The target was a bacterial DNA-deoxyinosine glycosylase.

Target sequence: MKREFQTHPFGPIYDKDSKILILGSFPSVKSREESFFYAHKQNRFWKVIQSITNSGGILDTDEEKARMLLESKIALWDTIASCDIIGSSDASITNVKPNDLREIINHSKVKQIYCNGTTSYNLYQKYVKKDLGISAIKLPSTSPANAAWSLEQLILAWDLEITQHL

Starting binder sequence: KEKEKERFEELKESLEEYIEKLAESSPEEVRKYLEKFKEAVKDASGDSKALLDVYLKLKRFLKEVKRKQ

Every structure and outcome described here reflects a computational prediction of the interface, and none was measured in a laboratory.

## Step 1: L51R+Y55N+K59T

These replacements all fell on the binder's third helix. Leu51 had rested on the target's Leu156, Tyr55 had covered target Leu156, Asp159 and Leu160 while hydrogen bonding to the aspartate, and Lys59 had made a salt bridge to that same aspartate.

Upon these changes, the complex was predicted to form far less readily. No reliable binding arrangement emerged, possibly because polar side chains made poor partners for the target's leucines. The starting design remained the parent sequence, the best so far and the basis for the next step.

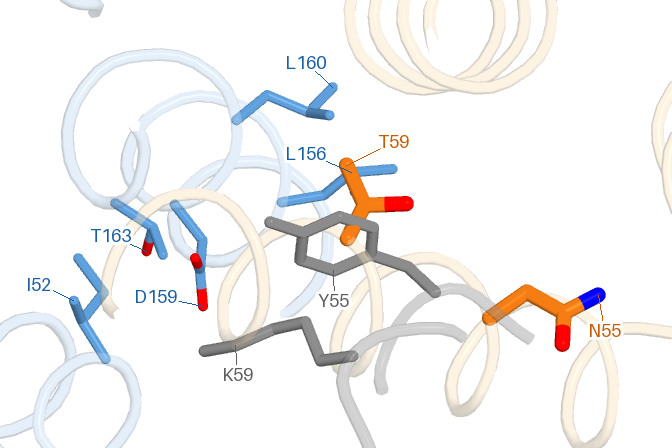
Y55N and K59T are overlaid on the parent's pose near target Leu156, Asp159 and Leu160, with old side chains in gray, new ones in orange and target residues in blue. Throughout, dashed lines are the polar contacts of just the one model drawn; the description keeps to bonds found in a majority of the models.

## Step 2: L52Y

Leu52, on the binder's third helix, had nestled against the target's Glu152, Ile155 and Leu156.

For L52Y, predicted binding was much lower, and the replacement was dropped. The tyrosine still met Glu152 and Ile155 but lost Leu156, and closer contact between binder Leu15 and target Leu160 did not compensate. A branched aliphatic side chain probably fitted this spot better than a long, flat ring.

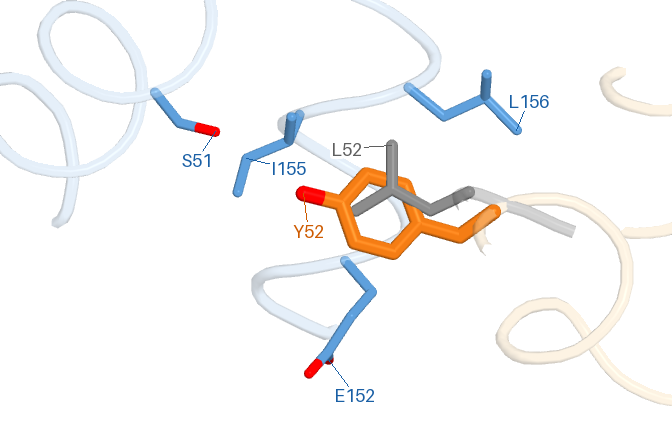
L52Y is shown beside target Glu152, Ile155 and Leu156.

## Step 3: L15F+S48E+Y55R

Leu15, on the binder's first helix, had only grazed target Leu160. On the third helix, Ser48 had hydrogen bonded to target Gln153, and Tyr55 had spanned target Leu156, Asp159 and Leu160.

Checked in silico, the combination looked like a major downgrade and was discarded. The binder could not be placed with confidence. Losing the tyrosine ring was a plausible cause, though its effect could not be separated from the other two.

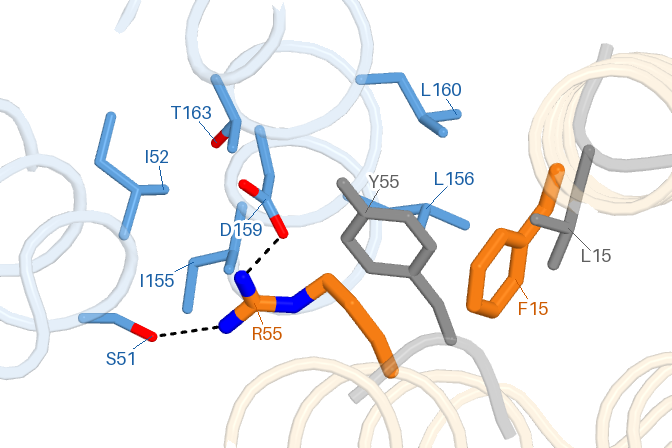
Y55R and L15F appear with target residues including Leu156, Asp159 and Leu160.

## Step 4: F8Y+L15K+L52M

The binder's Phe8 and Leu15 had brushed target Gln153 and Leu160, respectively, while its Leu52 had sat against Glu152, Ile155 and Leu156.

Carrying these replacements, the binder was expected to bind far worse than the parent sequence, which was retained. Its position on the target was uncertain. A charge beside target Leu160, or a more flexible side chain at binder position 52, may have disturbed the nonpolar packing.

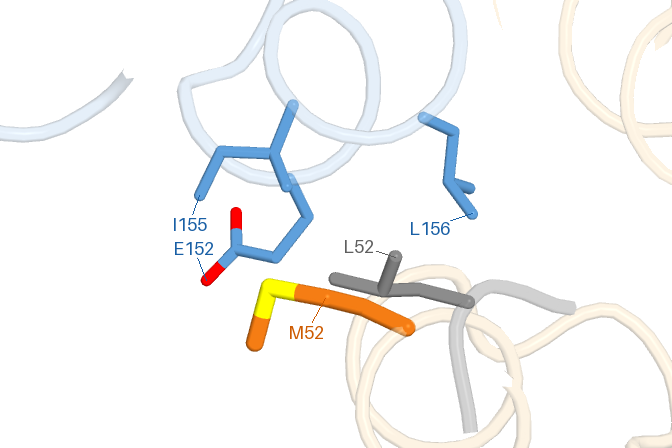
L52M is shown with target Glu152, Ile155 and Leu156.

## Step 5: L15V

This step shortened the binder's Leu15, which had made only glancing contact with target Leu160.

Upon L15V, the modelled complex formed more readily, and the variant became the parent sequence. Val15 lightly touched both Leu156 and Leu160 on the target. So small a difference in contacts did not fully explain the gain, but a compact, still nonpolar side chain may have let the helices settle together more comfortably.

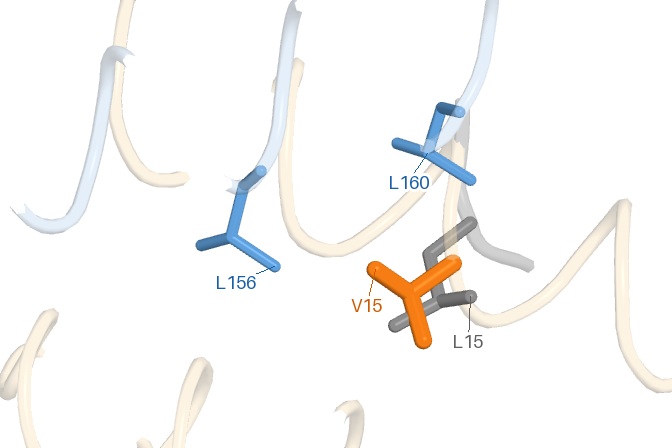
L15V is shown near target Leu156 and Leu160.

## Step 6: V15D+L51R+K63Y

The binder's Val15 had skimmed the two target leucines, and its Leu51 had leaned on Leu156. Lys63, late in the third helix, had no lasting partner on the target.

For this trio, computed binding was far lower, and none of it was kept. No dependable pose was found. Charged groups pay heavily for giving up their surrounding water, so placing two beside a hydrophobic patch was a likely source of trouble.

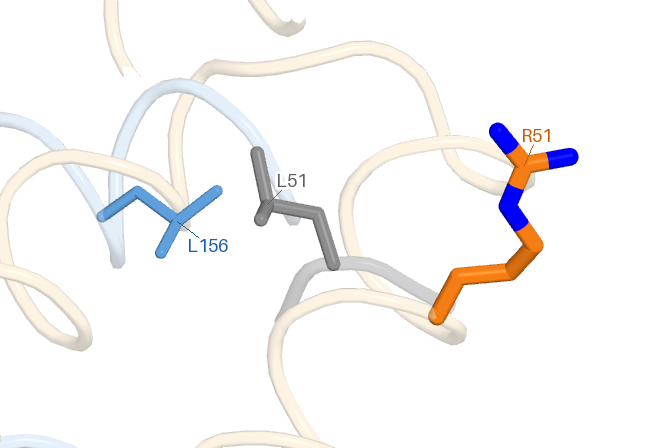
L51R is overlaid on the parent's pose next to target Leu156.

## Step 7: F8I+L11F+K59Q

On the binder's first helix, Phe8 had just reached target Gln153, and Leu11 had pressed against Gln153 and Ala157. Binder Lys59 had formed its salt bridge with target Asp159.

Assessed computationally, the variant looked like a steep downgrade and was set aside. Without a trustworthy pose, the cause stayed open. Phenylalanine might have crowded position 11, and neutral glutamine could not have preserved the charge pair.

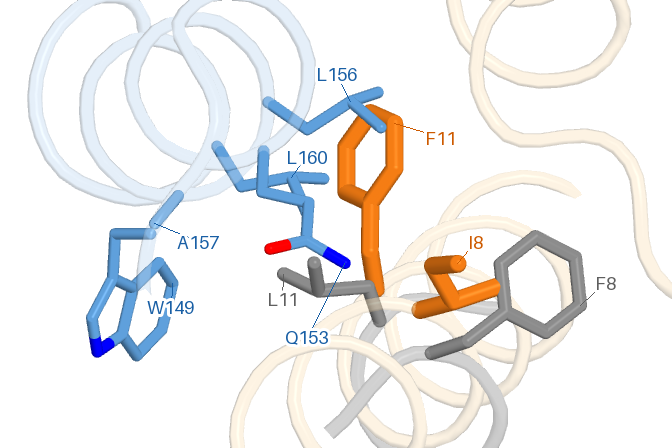
L11F and F8I are overlaid on the parent's pose near target Trp149, Gln153, Leu156 and Ala157.

## Step 8: L11W+S48Q+L52F

Three binder side chains grew larger. Leu11 had contacted target Gln153 and Ala157, Ser48 had hydrogen bonded to Gln153, and Leu52 had lain against target Glu152, Ile155 and Leu156.

With these replacements, the binder was predicted to bind much worse than the parent sequence, which stayed in place. No convincing complex emerged. The added bulk may have held the helices away from the target, in keeping with the result for an aromatic ring at position 52 in step 2.

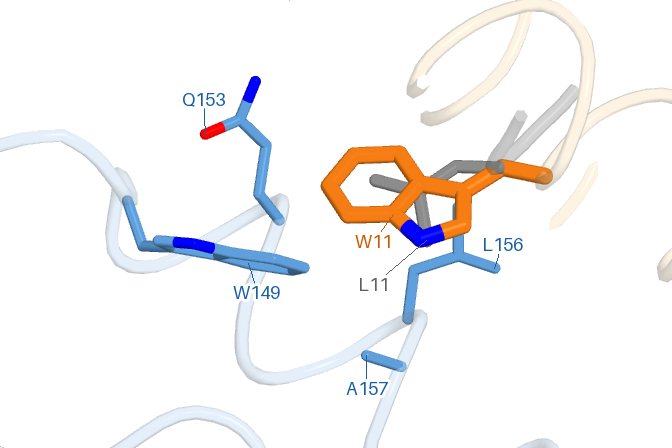
L11W appears with target Trp149, Gln153, Leu156 and Ala157.

## Step 9: L11M+K49G+L56K

Binder Leu11 had met target Gln153 and Ala157. On the binder's third helix, Lys49 had lain along target Glu152, while Leu56 had made no consistent contact.

Upon these replacements, the complex was predicted to form far less readily, so they were abandoned. Met11 reached target Trp149, Leu156 and Ala157 but left Gln153, Gly49 scarcely met Glu152, and Lys56 hydrogen bonded to target Ser51, including its backbone. New contacts were evidently not enough. Glycine may have loosened the helix, or losing Leu56 may have weakened the binder's own packing.

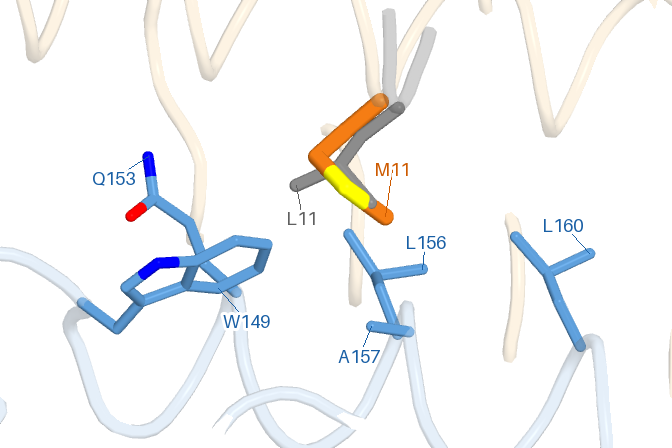
L11M is shown among target Trp149, Gln153, Leu156 and Ala157.

## Step 10: E4K+R7H+Y55E

Early in the binder's first helix, Glu4 had grazed target Gln153. Its neighbour Arg7 had hydrogen bonded to the backbone of target Ala148 and stretched across Ala148, Trp149 and Gln153. Binder Tyr55 had covered Leu156, Asp159 and Leu160.

For this set, expected binding was much lower, and the parent sequence was kept. The pose was unresolved. Histidine probably lacked arginine's reach, and a glutamate at position 55 could have repelled target Asp159.

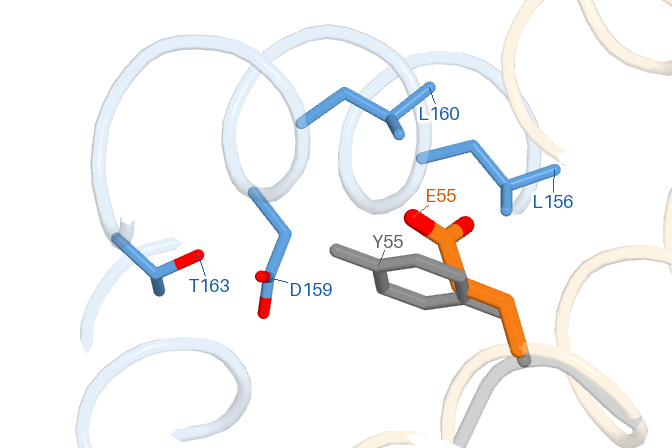
Y55E is overlaid on the parent's pose beside target Leu156, Asp159 and Leu160.

## Step 11: S14G+E28P+K63R

One residue changed on each binder helix. Ser14 had lightly touched target Leu160, whereas Glu28 and Lys63 had no regular contact with the target.

Checked in silico, the combination looked like an upgrade, and all three replacements entered the parent sequence. Gly14 still grazed Leu160, Pro28 stayed out of the interface, and Arg63 brushed target Asn54. Elsewhere, binder Leu11 now packed against target Leu156, and binder Val15 against Leu160. The first helix may have seated more closely, though no single replacement could be credited.

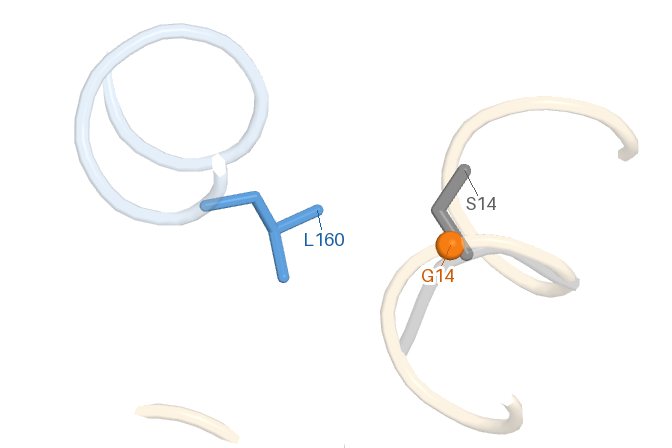
S14G is shown near target Leu160.

## Step 12: K36G

Lys36, on the binder's second helix, had not engaged the target.

Carrying K36G, the binder was predicted to bind about like the parent sequence, and the change was not adopted. Gly36 made no lasting contact either, which suggested that this side chain mattered little to recognition.

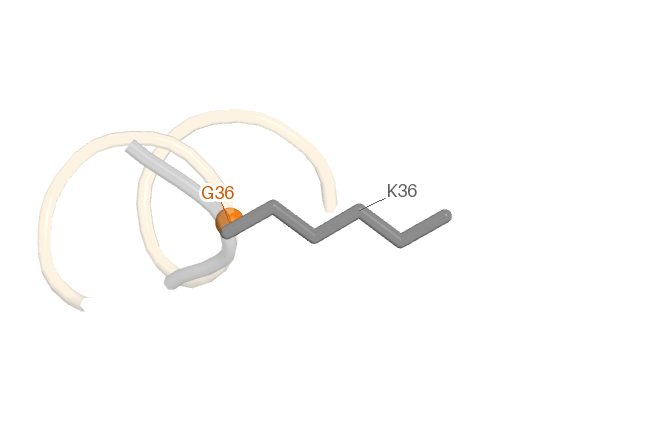
K36G is shown with no target residue close enough to draw.

## Step 13: K1S+E4N+E10A

These replacements clustered near the binder's amino terminus. Glu4 had made faint contact with target Gln153, while Lys1, in the terminal loop, and Glu10, on the first helix, had none that persisted.

Upon these changes, the computed complex formed more readily, and the variant became the parent sequence. Asn4 hydrogen bonded to target Gln153, while Ser1 and Ala10 stayed uninvolved. Two amides can pair well because each both donates and accepts hydrogen bonds. That made the new bond an attractive explanation, although E4N was never tested alone.

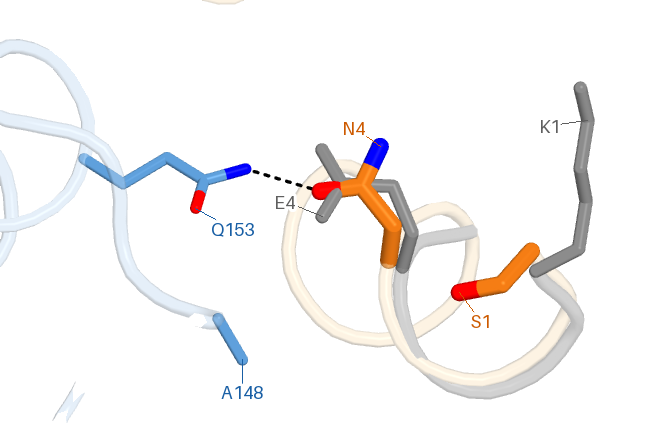
E4N and K1S appear with target Ala148 and Gln153.

## Step 14: R7K+K49R+Y55I

Binder Arg7 had engaged target Ala148, Trp149 and Gln153. On the binder's third helix, Lys49 had rested on Glu152, and Tyr55 had covered Leu156, Asp159 and Leu160.

For this combination, modelled binding was far lower, and it was dropped. Lys7 kept the backbone hydrogen bond to Ala148 but packed only against Trp149, while Arg49 added a salt bridge to Glu152. Ile55 reached only Leu156. Binder Lys59 gained a hydrogen bond to the backbone of target Ile52, but binder Tyr18 came away from Leu160. The lost packing probably outweighed the new polar links.

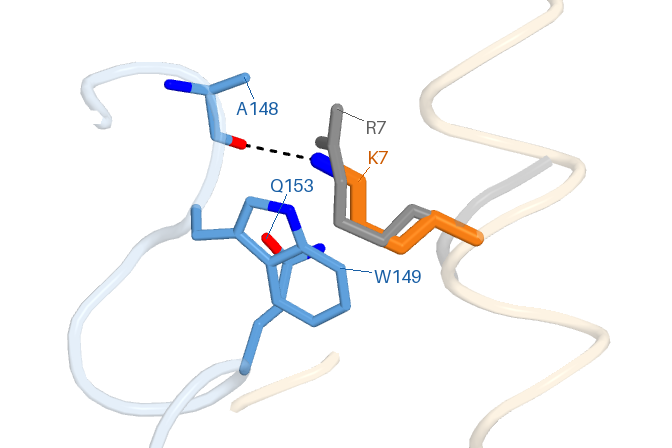
R7K is shown beside target Ala148, Trp149 and Gln153.

## Step 15: V54T

Val54 lay among interface residues on the binder's third helix but had no stable target contact itself.

Evaluated by computation, V54T looked like a wash, so valine stayed. Thr54 also remained clear of the target, and its similar size and branching probably left the helix much as it was.

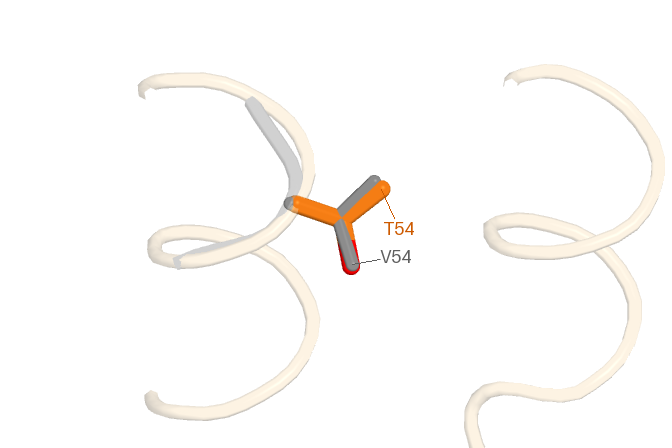
V54T is shown without target residues, as none lay near enough to draw.

## Step 16: V15E+Y18M+L52A

Val15 and Tyr18, on the binder's first helix, had both pressed on target Leu160. Binder Leu52 had fitted against Glu152, Ile155 and Leu156.

Bearing these replacements, the binder was expected to bind far worse than the parent sequence, and they were discarded. It adopted a different pose in which none of the new residues held on to the target. Removing nonpolar surface from two helices while adding a charge probably undermined the original arrangement.

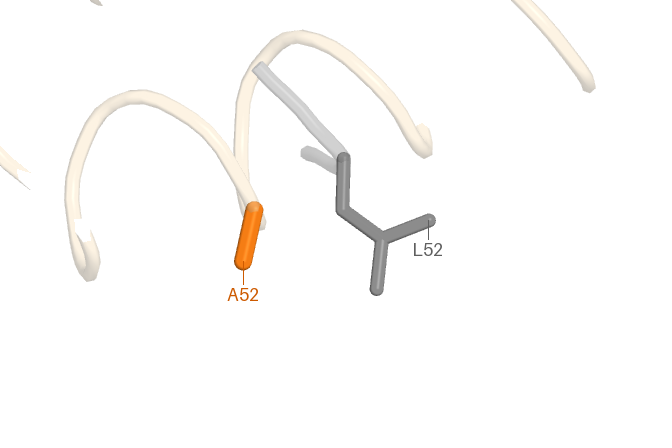
L52A is shown with the parent binder overlaid on the new pose and no target residue within drawing range.

## Step 17: V15T+Y18F+K59R

The binder's Val15 and Tyr18 had shared target Leu160, and its Lys59 had paired with target Asp159.

Upon these replacements, the complex was predicted to form much less readily, and the parent sequence stood. Phe18 stayed on Leu160, and Arg59 kept the salt bridge while also meeting target Thr163. However, Thr15 only skimmed the two target leucines, and binder Leu52 lost its hold on Leu156. Looser hydrophobic packing may have been responsible, though these modest shifts did not clearly account for so large a drop.

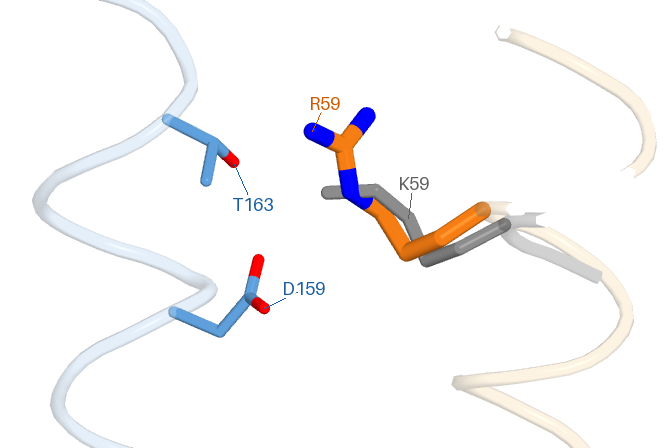
K59R is shown with target Asp159 and Thr163.

## Step 18: E13K

Glu13, on the binder's first helix, had no enduring contact with the target.

For E13K, predicted binding held roughly steady, and glutamate was retained. Lys13 found no partner either, so the reversed charge was probably too far from the target to matter.

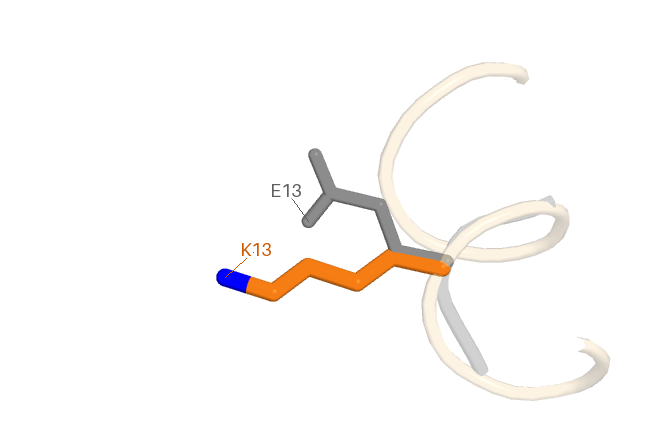
E13K is shown with no target residue nearby to draw.

## Step 19: F8Y+L11W+Y55N

Binder Phe8 had brushed target Gln153, and binder Leu11 had sat against Gln153, Leu156 and Ala157. Tyr55 had covered target Leu156, Asp159 and Leu160, with its hydrogen bond to the aspartate.

Checked in silico, the variant looked like a severe downgrade and was not kept. No credible pose was obtained. Crowding at position 11 and lost coverage at position 55 were both plausible causes.

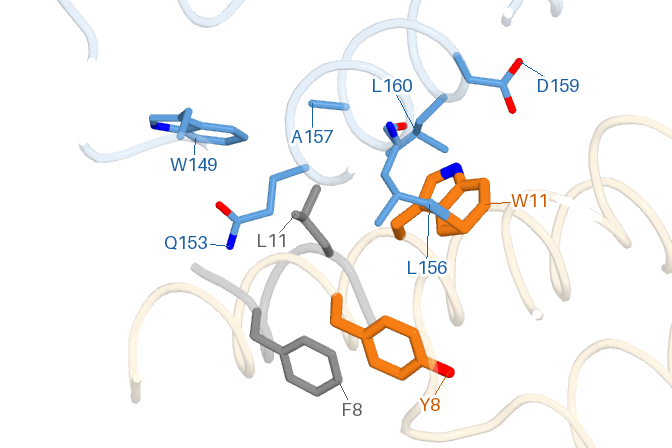
L11W and F8Y appear with target residues including Trp149, Gln153, Leu156 and Ala157.

## The resulting design

The best design overall arose in step 13 and carried K1S+E4N+E10A+S14G+L15V+E28P+K63R. It was predicted to bind far better than the starting design, and its interface was modelled with confidence.

Final binder sequence: SEKNKERFEALKEGVEEYIEKLAESSPPEVRKYLEKFKEAVKDASGDSKALLDVYLKLKRFLREVKRKQ

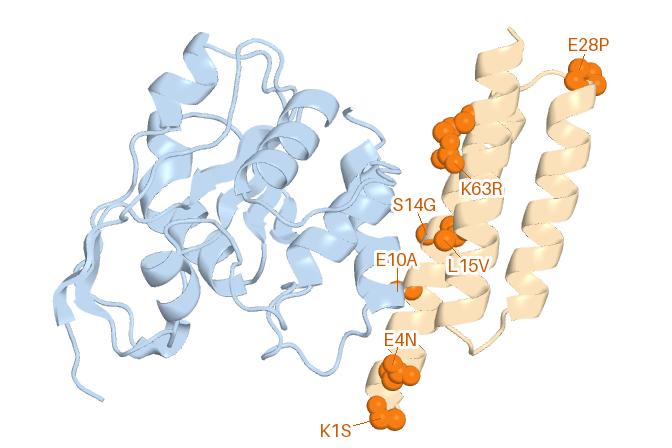
The whole final complex is shown with the target in pale blue, the binder in pale orange and the side chains that differ from the start as orange spheres.

## What this target wanted from a binder

The predictions favored close nonpolar packing of the binder's first and third helices against the target helix bearing Leu156 and Leu160. Binder Leu11, Leu51 and Leu52 gathered around Leu156, binder Val15 and Tyr18 met Leu160, and Tyr55 bridged both while hydrogen bonding to target Asp159. Single replacements gave the clearest preferences: valine over leucine at position 15, and leucine over tyrosine at 52. Every variant that altered Leu11, Tyr18, Leu51 or Tyr55 fared far worse, though always alongside other changes.

Around that patch, the favored design used polar side chains. Binder Asn4 and Ser48 hydrogen bonded to target Gln153, and the long Arg7 reached the target loop at Ala148 and Trp149. Binder Lys49 lay against target Glu152, Lys59 paired with target Asp159, and Arg63 rested on target Asn54.

The predictions argued against larger aromatic rings at binder positions 11 and 52, charged or polar residues at 15 and 51, and giving up the tyrosine at 55, with most of that evidence coming from combined replacements. Extra hydrogen bonds or salt bridges did not rescue variants that lost packing elsewhere. Away from the interface, the replacements tried at positions 13, 36 and 54 made little predicted difference.